# Substitutions in a nanobody against the PhiH1 repressor-like protein

The target is the PhiH1 repressor-like protein: MRKPGDWMQNPTDERILEVLNTGLELGPSTIARNIDRHRTGVSRRLSVLTDYGLAKQVDDGYYAITDLGEQYLEGELDASELDESANGH

The starting nanobody, numbered sequentially rather than by an antibody scheme: QVQLVESGGGSVQAGGSLRLSCVASGDIDIIRQMGWFRQAPGKEREGVAALIVIRGKTYYADSVKGRFTVSLDNAKNTVYLQMNSLKPEDTALYYCAAATAVFKGPLKPSNYNYWGQGTQVTVSA

This is the structural model for those sequences.
């Protein structure tokens, strides 16, 4: 059973992670089409997922799931225990 | 894949000092938080000290505050634990650990993804 944090916006965040869990490195536009969401919304959630450590940016414009993201999808991580990584804000 | 290697353990008399080192290698850019943990025989592993890599903020267990200092040398990818005023109660196997995210509970072992092999610290009365 997955353990989401209050900072998550589900089902969108989980759908993003599920698409990335195929092992592909994908951009926001491709993800958005595959989960039937707006690209700008997906891009915003990717930034948040990356700041919390569930996703990572691989190159300019591409994202992948992290080991923590996989653990979340498997119910092995309590995402409420995460805090923002240090950011430029 | 992150690999952690501790060193600097040994035997010392009470009141003495030791400095532990932990060298990180592999995909170290994903590390967000480093921690030192210890486990004495018959006890559960407990958090000793932690450091948030980017911000440098540190955390300590109450039992070691004022005696132990955690620090990071980014150039060498090495985290240190300076242990002063050692007590027999500090005797344990000490582990270095790394997390790929920042956790609200920085001293909880379950929040850490990667672990070293441990280095023994023995403090005799």
């Amino acid at each position: 059973m997955r353990k989401p944090g209050d900072w998550m916006q589900n089902p969108t965040d989980e759908r993003i992670l599920e698409v990335l869990n195929t092992g592909l490195e994908l951009g926001p536009s491709t993800i958005a089409r595959n989960i039937d969401r707006h690209r700008t919304g997906v891009s915003r959630r990717l930034s948040v997922l990356t700041d919390y450590g569930l996703a990572k940016q691989v190159d300019d414009g591409y994202y992948a799931i992290t080991d923590l993201g996989e653990q979340y999808l498997e119910g092995e991580l309590d995402a409420s225990e995460l805090d923002e990584s240090a950011n430029g804000h | 894949q992150v690999q952690l290697v501790e060193s600097g353990g040994g035997s010392v008399q009470a009141g003495g000092s030791l400095r532990l080192s932990c060298v990180a290698s592999g995909d170290i850019d994903i590390i967000r938080q480093m921690g030192w943990f210890r486990q004495a025989p018959g006890k559960e592993r407990e958090g000793v000290a932690a450091l948030i890599v980017i911000r440098g903020k540190t955390y300590y267990a109450d039992s070691v505050k004022g005696r132990f200092t955690v620090s990071l040398d980014n150039a060498k990818n090495t985290v240190y634990l300076q242990m002063n005023s050692l007590k027999p109660e500090d005797t344990a196997l000490y582990y270095c650990a790394a997390a790929t995210a920042v956790f609200k509970g920085p001293l909880k072992p379950s929040n850490y993804n990667y672990w070293g092999q441990g280095t023994q610290v023995t403090v005799s009365a």

All structures and binding outcomes here come from predicting and scoring complexes, not from measurement.

## 1. M34V and A101S

In the nanobody, M34 of CDR1 has no consistent target contact, while A101 of CDR3 brushes target Y52, L68 and L82. Together, M34V and A101S give a predicted gain, and the variant becomes the reference, on which further substitutions are made and judged.

S101 hydrogen-bonds to target N87 and the Y52 backbone, while V34 stays out of contact. Nanobody D27 gains a salt bridge to target K56, and nanobody V102 engages target A86 and N87. The added hydroxyl plausibly anchors CDR3, although neither substitution is tested alone.

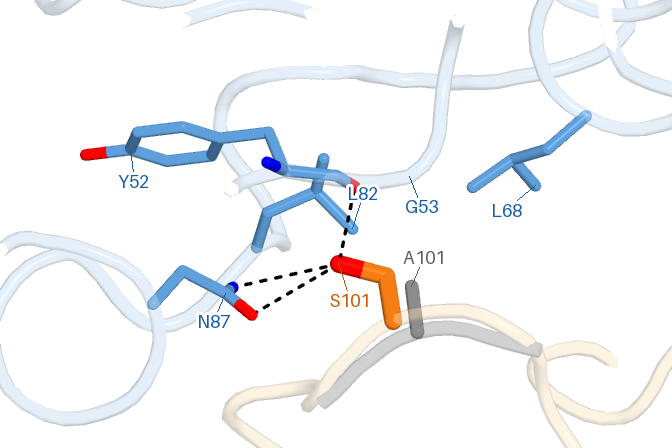
A101S beside target Y52, L82 and N87, with the old side chain gray, the new one orange and target residues blue. Throughout, dashed lines are the polar contacts of just the one model drawn; the text goes by what most predictions agree on, which may be fewer bonds.

## 2. R32T and T100A

R32 in CDR1 hydrogen-bonds to the backbone of target T50, and T100 in CDR3 grazes target Y52, G53 and L68. Shortening both brings a large predicted loss, and the reference stays. No reliable complex emerges, so the missing arginine bond is only one possible cause.

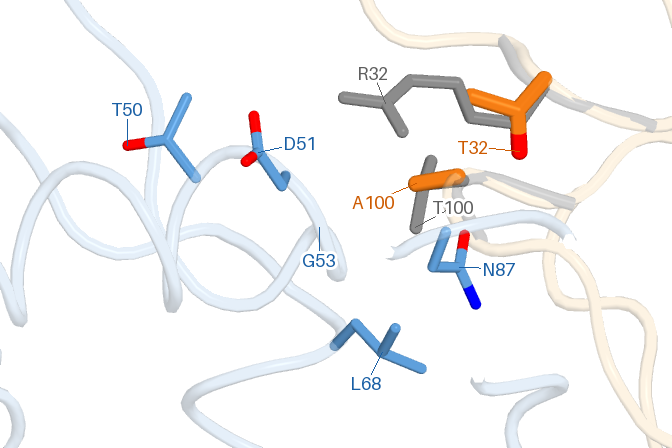
R32T and T100A, overlaid on the reference pose near target T50, G53 and L68.

## 3. N113Q

This substitution lengthens a CDR3 amide that only skims target L68 and Q71. The variant is far superior by the score and becomes the reference.

Q113 now rests against L68 in a target helix. Nanobody F103 also reaches that leucine, and nanobody T100 gains a hydrogen bond to the target G53 backbone. The extra methylene probably supplies the reach that lets the loop settle.

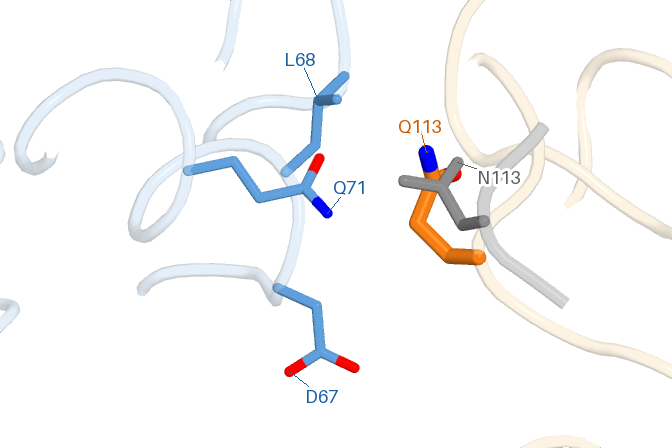
N113Q with target D67, L68 and Q71.

## 4. R55M and T100N

R55 in CDR2 lightly touches target S85 and A86, while T100 bonds to the target G53 backbone. The pair is predicted to be neutral and is not kept.

M55 lies against target A86, and N100 contacts target L68 and bonds to its backbone. Nanobody Q113 and Y114 gain contacts with target Q71 and D67, respectively. These additions may merely offset what is given up.

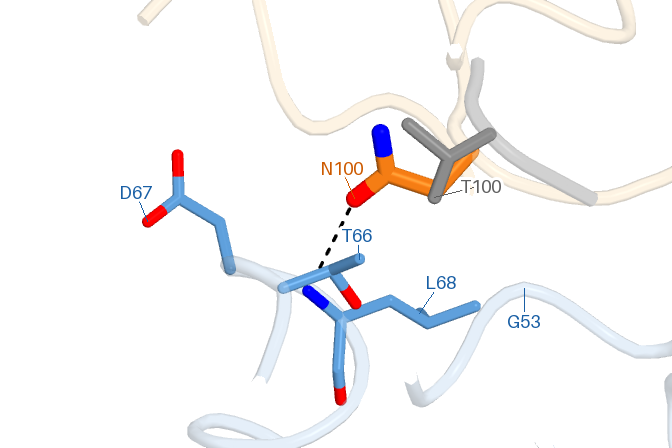
T100N among target G53, T66, D67 and L68.

## 5. I30Q

I30 in CDR1 leans against K56 on a target strand. With glutamine there, the nanobody is predicted to bind more weakly, so isoleucine stays.

Q30 finds no lasting contact, and nanobody T100 loses its bond to target G53. Isoleucine probably suits the hydrocarbon stem of the lysine better than a flexible, polar amide does.

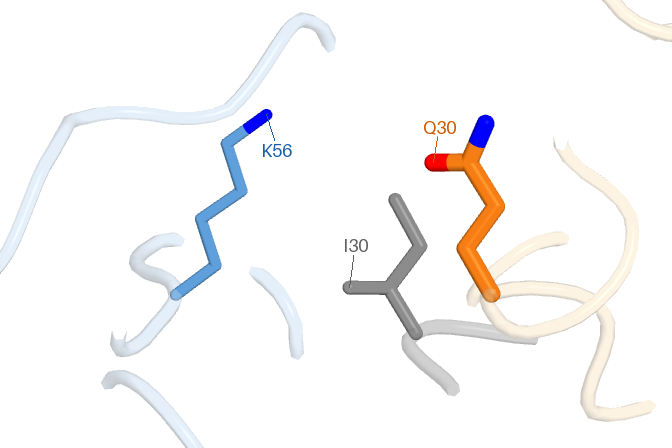
I30Q next to target K56.

## 6. K104S

K104 in CDR3 lies along target E81, L82 and D83, hydrogen-bonds to the target S80 backbone, and pairs backbone to backbone with E81. Serine is predicted to be strongly deleterious and is dropped.

The variant cannot be placed on the target with confidence. Serine retains the backbone groups, which suggests that the long lysine side chain is needed to support the pairing.

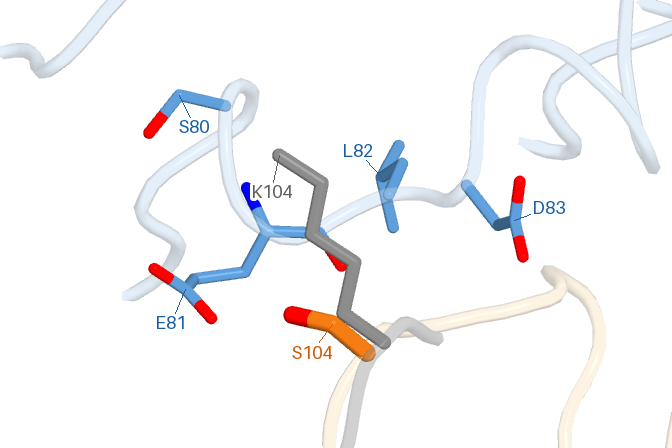
K104S, overlaid on the reference pose beside target S80, E81, L82 and D83.

## 7. I30V and R32F

In CDR1, I30 contacts target K56, while R32 now only brushes target T50 and D51. The double substitution underperforms by a wide margin in silico, leaving the reference unchanged.

The pose is too uncertain to read. Valine may fall short of the lysine, or phenylalanine may fit poorly in a polar neighbourhood, but the effects cannot be separated.

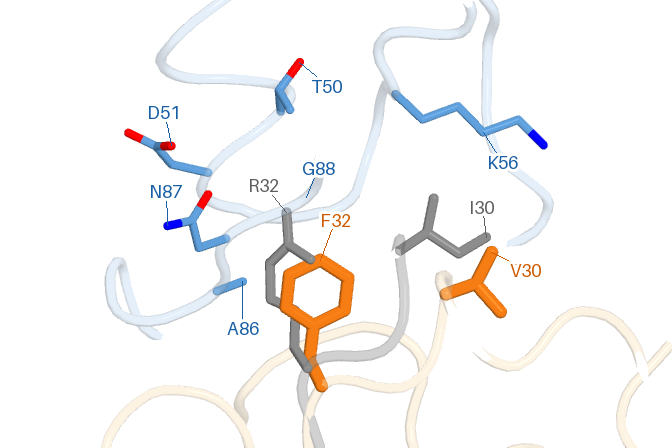
I30V and R32F with target T50, D51, K56 and N87.

## 8. T100L and S101N

Both CDR3 residues make hydrogen bonds, T100 to the target G53 backbone and S101 to target N87 and the Y52 backbone. The predicted loss on replacing them is large, and the pair is discarded.

No dependable pose results. Leucine removes a hydroxyl and asparagine changes the size and bonding geometry of its position, so either could be responsible on this evidence.

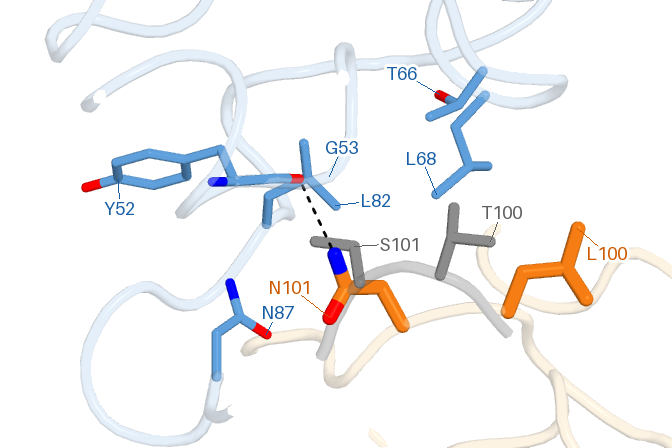
T100L and S101N near target Y52, G53, L68 and N87.

## 9. F103L

F103 in CDR3 sits against target L68, L77, E81 and L82, a largely hydrophobic patch. The leucine variant is predicted to bind much more weakly and is not kept.

Its placement on the target is unresolved. Hydrophobicity alone seems insufficient here, and the broad aromatic ring probably fills space that leucine cannot.

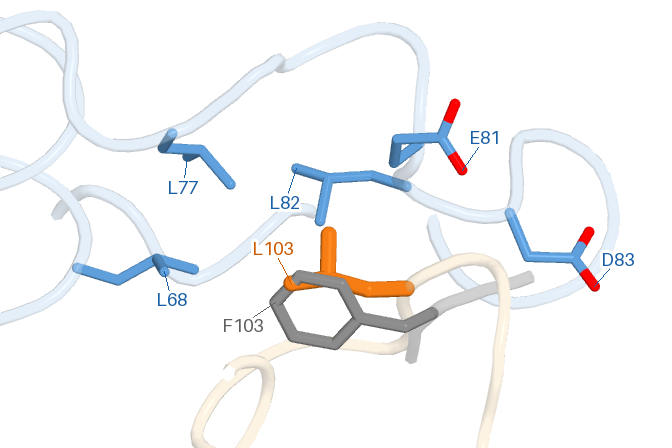
F103L, overlaid on the reference pose among target L68, L77, E81 and L82.

## 10. T100L

Leucine now replaces T100, the partner of the target G53 backbone, with nanobody S101 left intact. This variant outperforms the reference in silico and takes its place.

L100 nestles against target L68, which nanobody F103 no longer contacts. Hydrophobic packing appears to more than repay the lost hydrogen bond. The result also points to S101N as the harmful substitution in variant 8, at least alongside leucine.

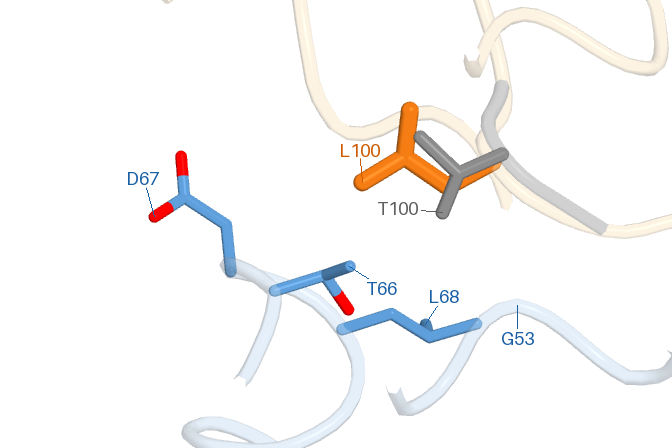
T100L with target G53, T66, D67 and L68.

## 11. L100A and K104G

These substitutions trim L100, which touches target L68, and K104, which runs along target S80 to D83. The variant is far inferior by the score and is set aside.

No trustworthy complex is obtained. Variant 6 suggests that losing the lysine could be enough, though reduced packing at position 100 may contribute.

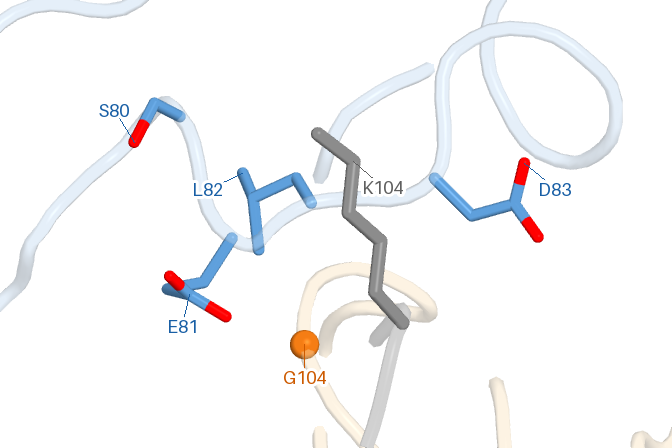
K104G, overlaid on the reference pose beside target S80 to D83.

## 12. R55G and G105N

Neither R55 in CDR2 nor G105 in CDR3 holds a steady target contact in the current reference. Substituting both is predicted to be beneficial, and this becomes the new reference.

The new residues also stay out of contact, and nanobody V102 loses its packing against target D83. The contacts do not explain the gain.

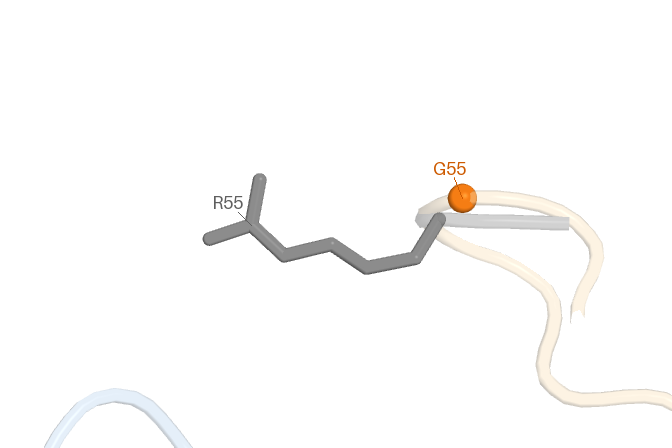
R55G, with no target residue close enough to draw.

## 13. I30Y and L100S

Nanobody I30 and L100 provide nonpolar contacts with target K56 and L68, respectively. Tyrosine and serine in their places produce a large predicted loss, so neither is carried forward.

Y30 lies against target K56 and Q57 and bonds to the Q57 backbone, while S100 bonds to the target G53 backbone. However, position 100 gives up target L68, and nanobody S101 loses target L82. The new hydrogen bonds may be too little compensation for that packing.

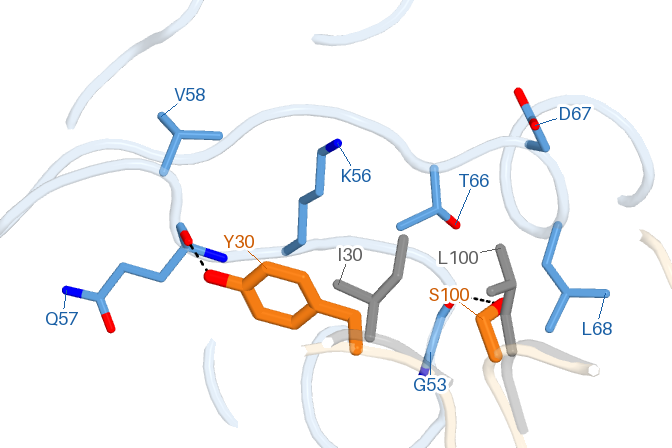
I30Y and L100S with target G53, K56, Q57 and L68.

## 14. I28T and L100G

I28 in CDR1 has no regular partner on the target, whereas L100 meets target L68. The variant underperforms in silico, and the reference holds.

T28 remains out of contact, and G100 only grazes target Y52, G53 and L68. Nanobody R32 gains bonds to the target T50 and D51 backbones, but nanobody I30, S101 and Q113 lose contacts with target K56, L82 and Q71, respectively. Removing the leucine may shift the whole interface, though I28T could share the blame.

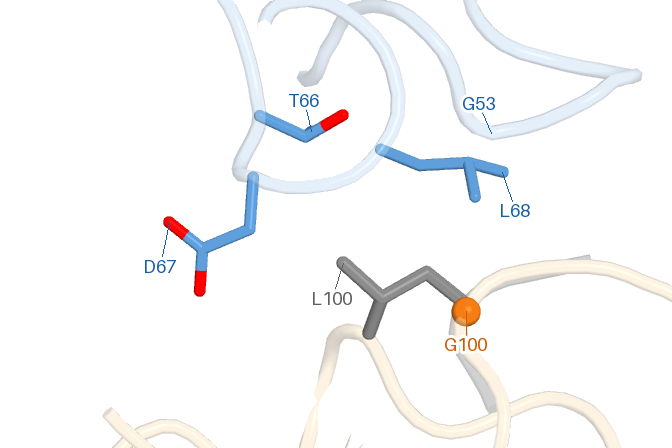
L100G near target G53, T66, D67 and L68.

## 15. D27N and K108L

D27 in CDR1 forms a salt bridge with target K56, as K108 in CDR3 does with target E81. With both charges removed, the variant is about level by the score and is not adopted.

N27 keeps only a faint contact with K56, L108 has no stable partner, and nanobody Y114 loses its packing against target D67. The bridges may contribute little overall, perhaps because water competes for the charges.

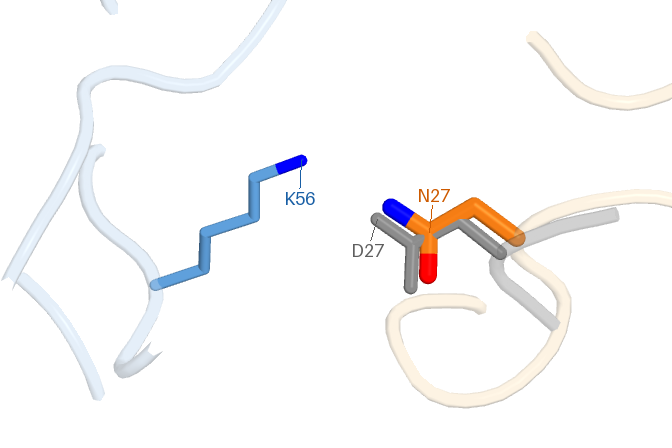
D27N beside target K56.

## 16. S101V

S101 in CDR3 touches target L82 and hydrogen-bonds to target N87 and the Y52 backbone. Valine is predicted to be severely deleterious, and serine stays.

The variant has no convincing pose. Valine is branched and lacks a hydroxyl, and together with the asparagine result this suggests a tight site suited to a small polar side chain.

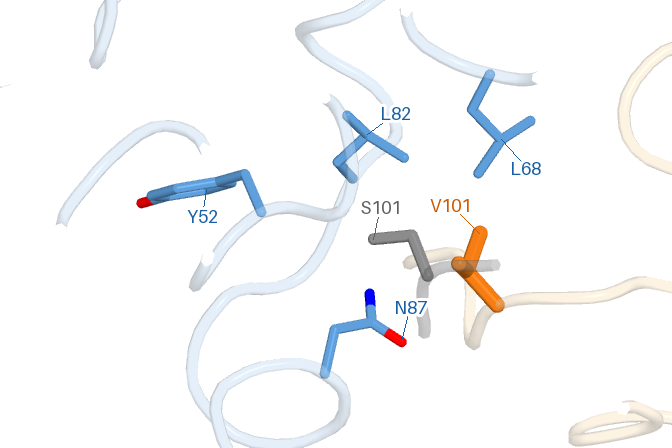
S101V among target Y52, L68, L82 and N87.

## The final design

Variant 12 is the best overall, carrying M34V, R55G, T100L, A101S, G105N and N113Q. It is predicted to bind much more tightly than the starting nanobody, and its interface is modelled with confidence.

Its sequence is: QVQLVESGGGSVQAGGSLRLSCVASGDIDIIRQVGWFRQAPGKEREGVAALIVIGGKTYYADSVKGRFTVSLDNAKNTVYLQMNSLKPEDTALYYCAAALSVFKNPLKPSNYQYWGQGTQVTVSA

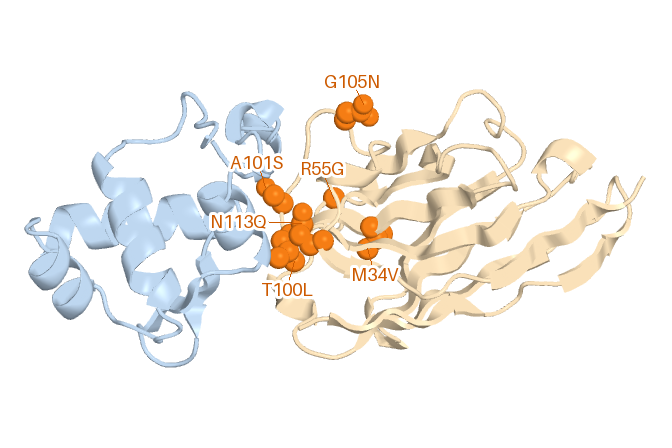
The final complex, with the target pale blue, the nanobody pale orange and side chains that differ from the start as orange spheres.

## What this target wants from a binder

The predictions favor an interface carried by CDR3, with the backbones of nanobody V102 and K104 paired to target D83 and E81. Around that pairing, they favor a hydrophobic leucine at 100 against target L68, a small hydroxyl at 101 for target Y52 and N87, and an aromatic ring at 103 against target L77 and L82. They also prefer a long lysine at 104, and a glutamine at 113 that reaches target L68 and Q71. In CDR1, nonpolar I30 suits target K56.

The salt bridges from nanobody D27 and K108 appear dispensable, as does R55. The predictions argue against shrinking F103 or K104, enlarging S101 or putting glutamine at 30. Variants that replace R32 or put a very small residue at 100 also fare poorly, although those substitutions are only tested alongside others.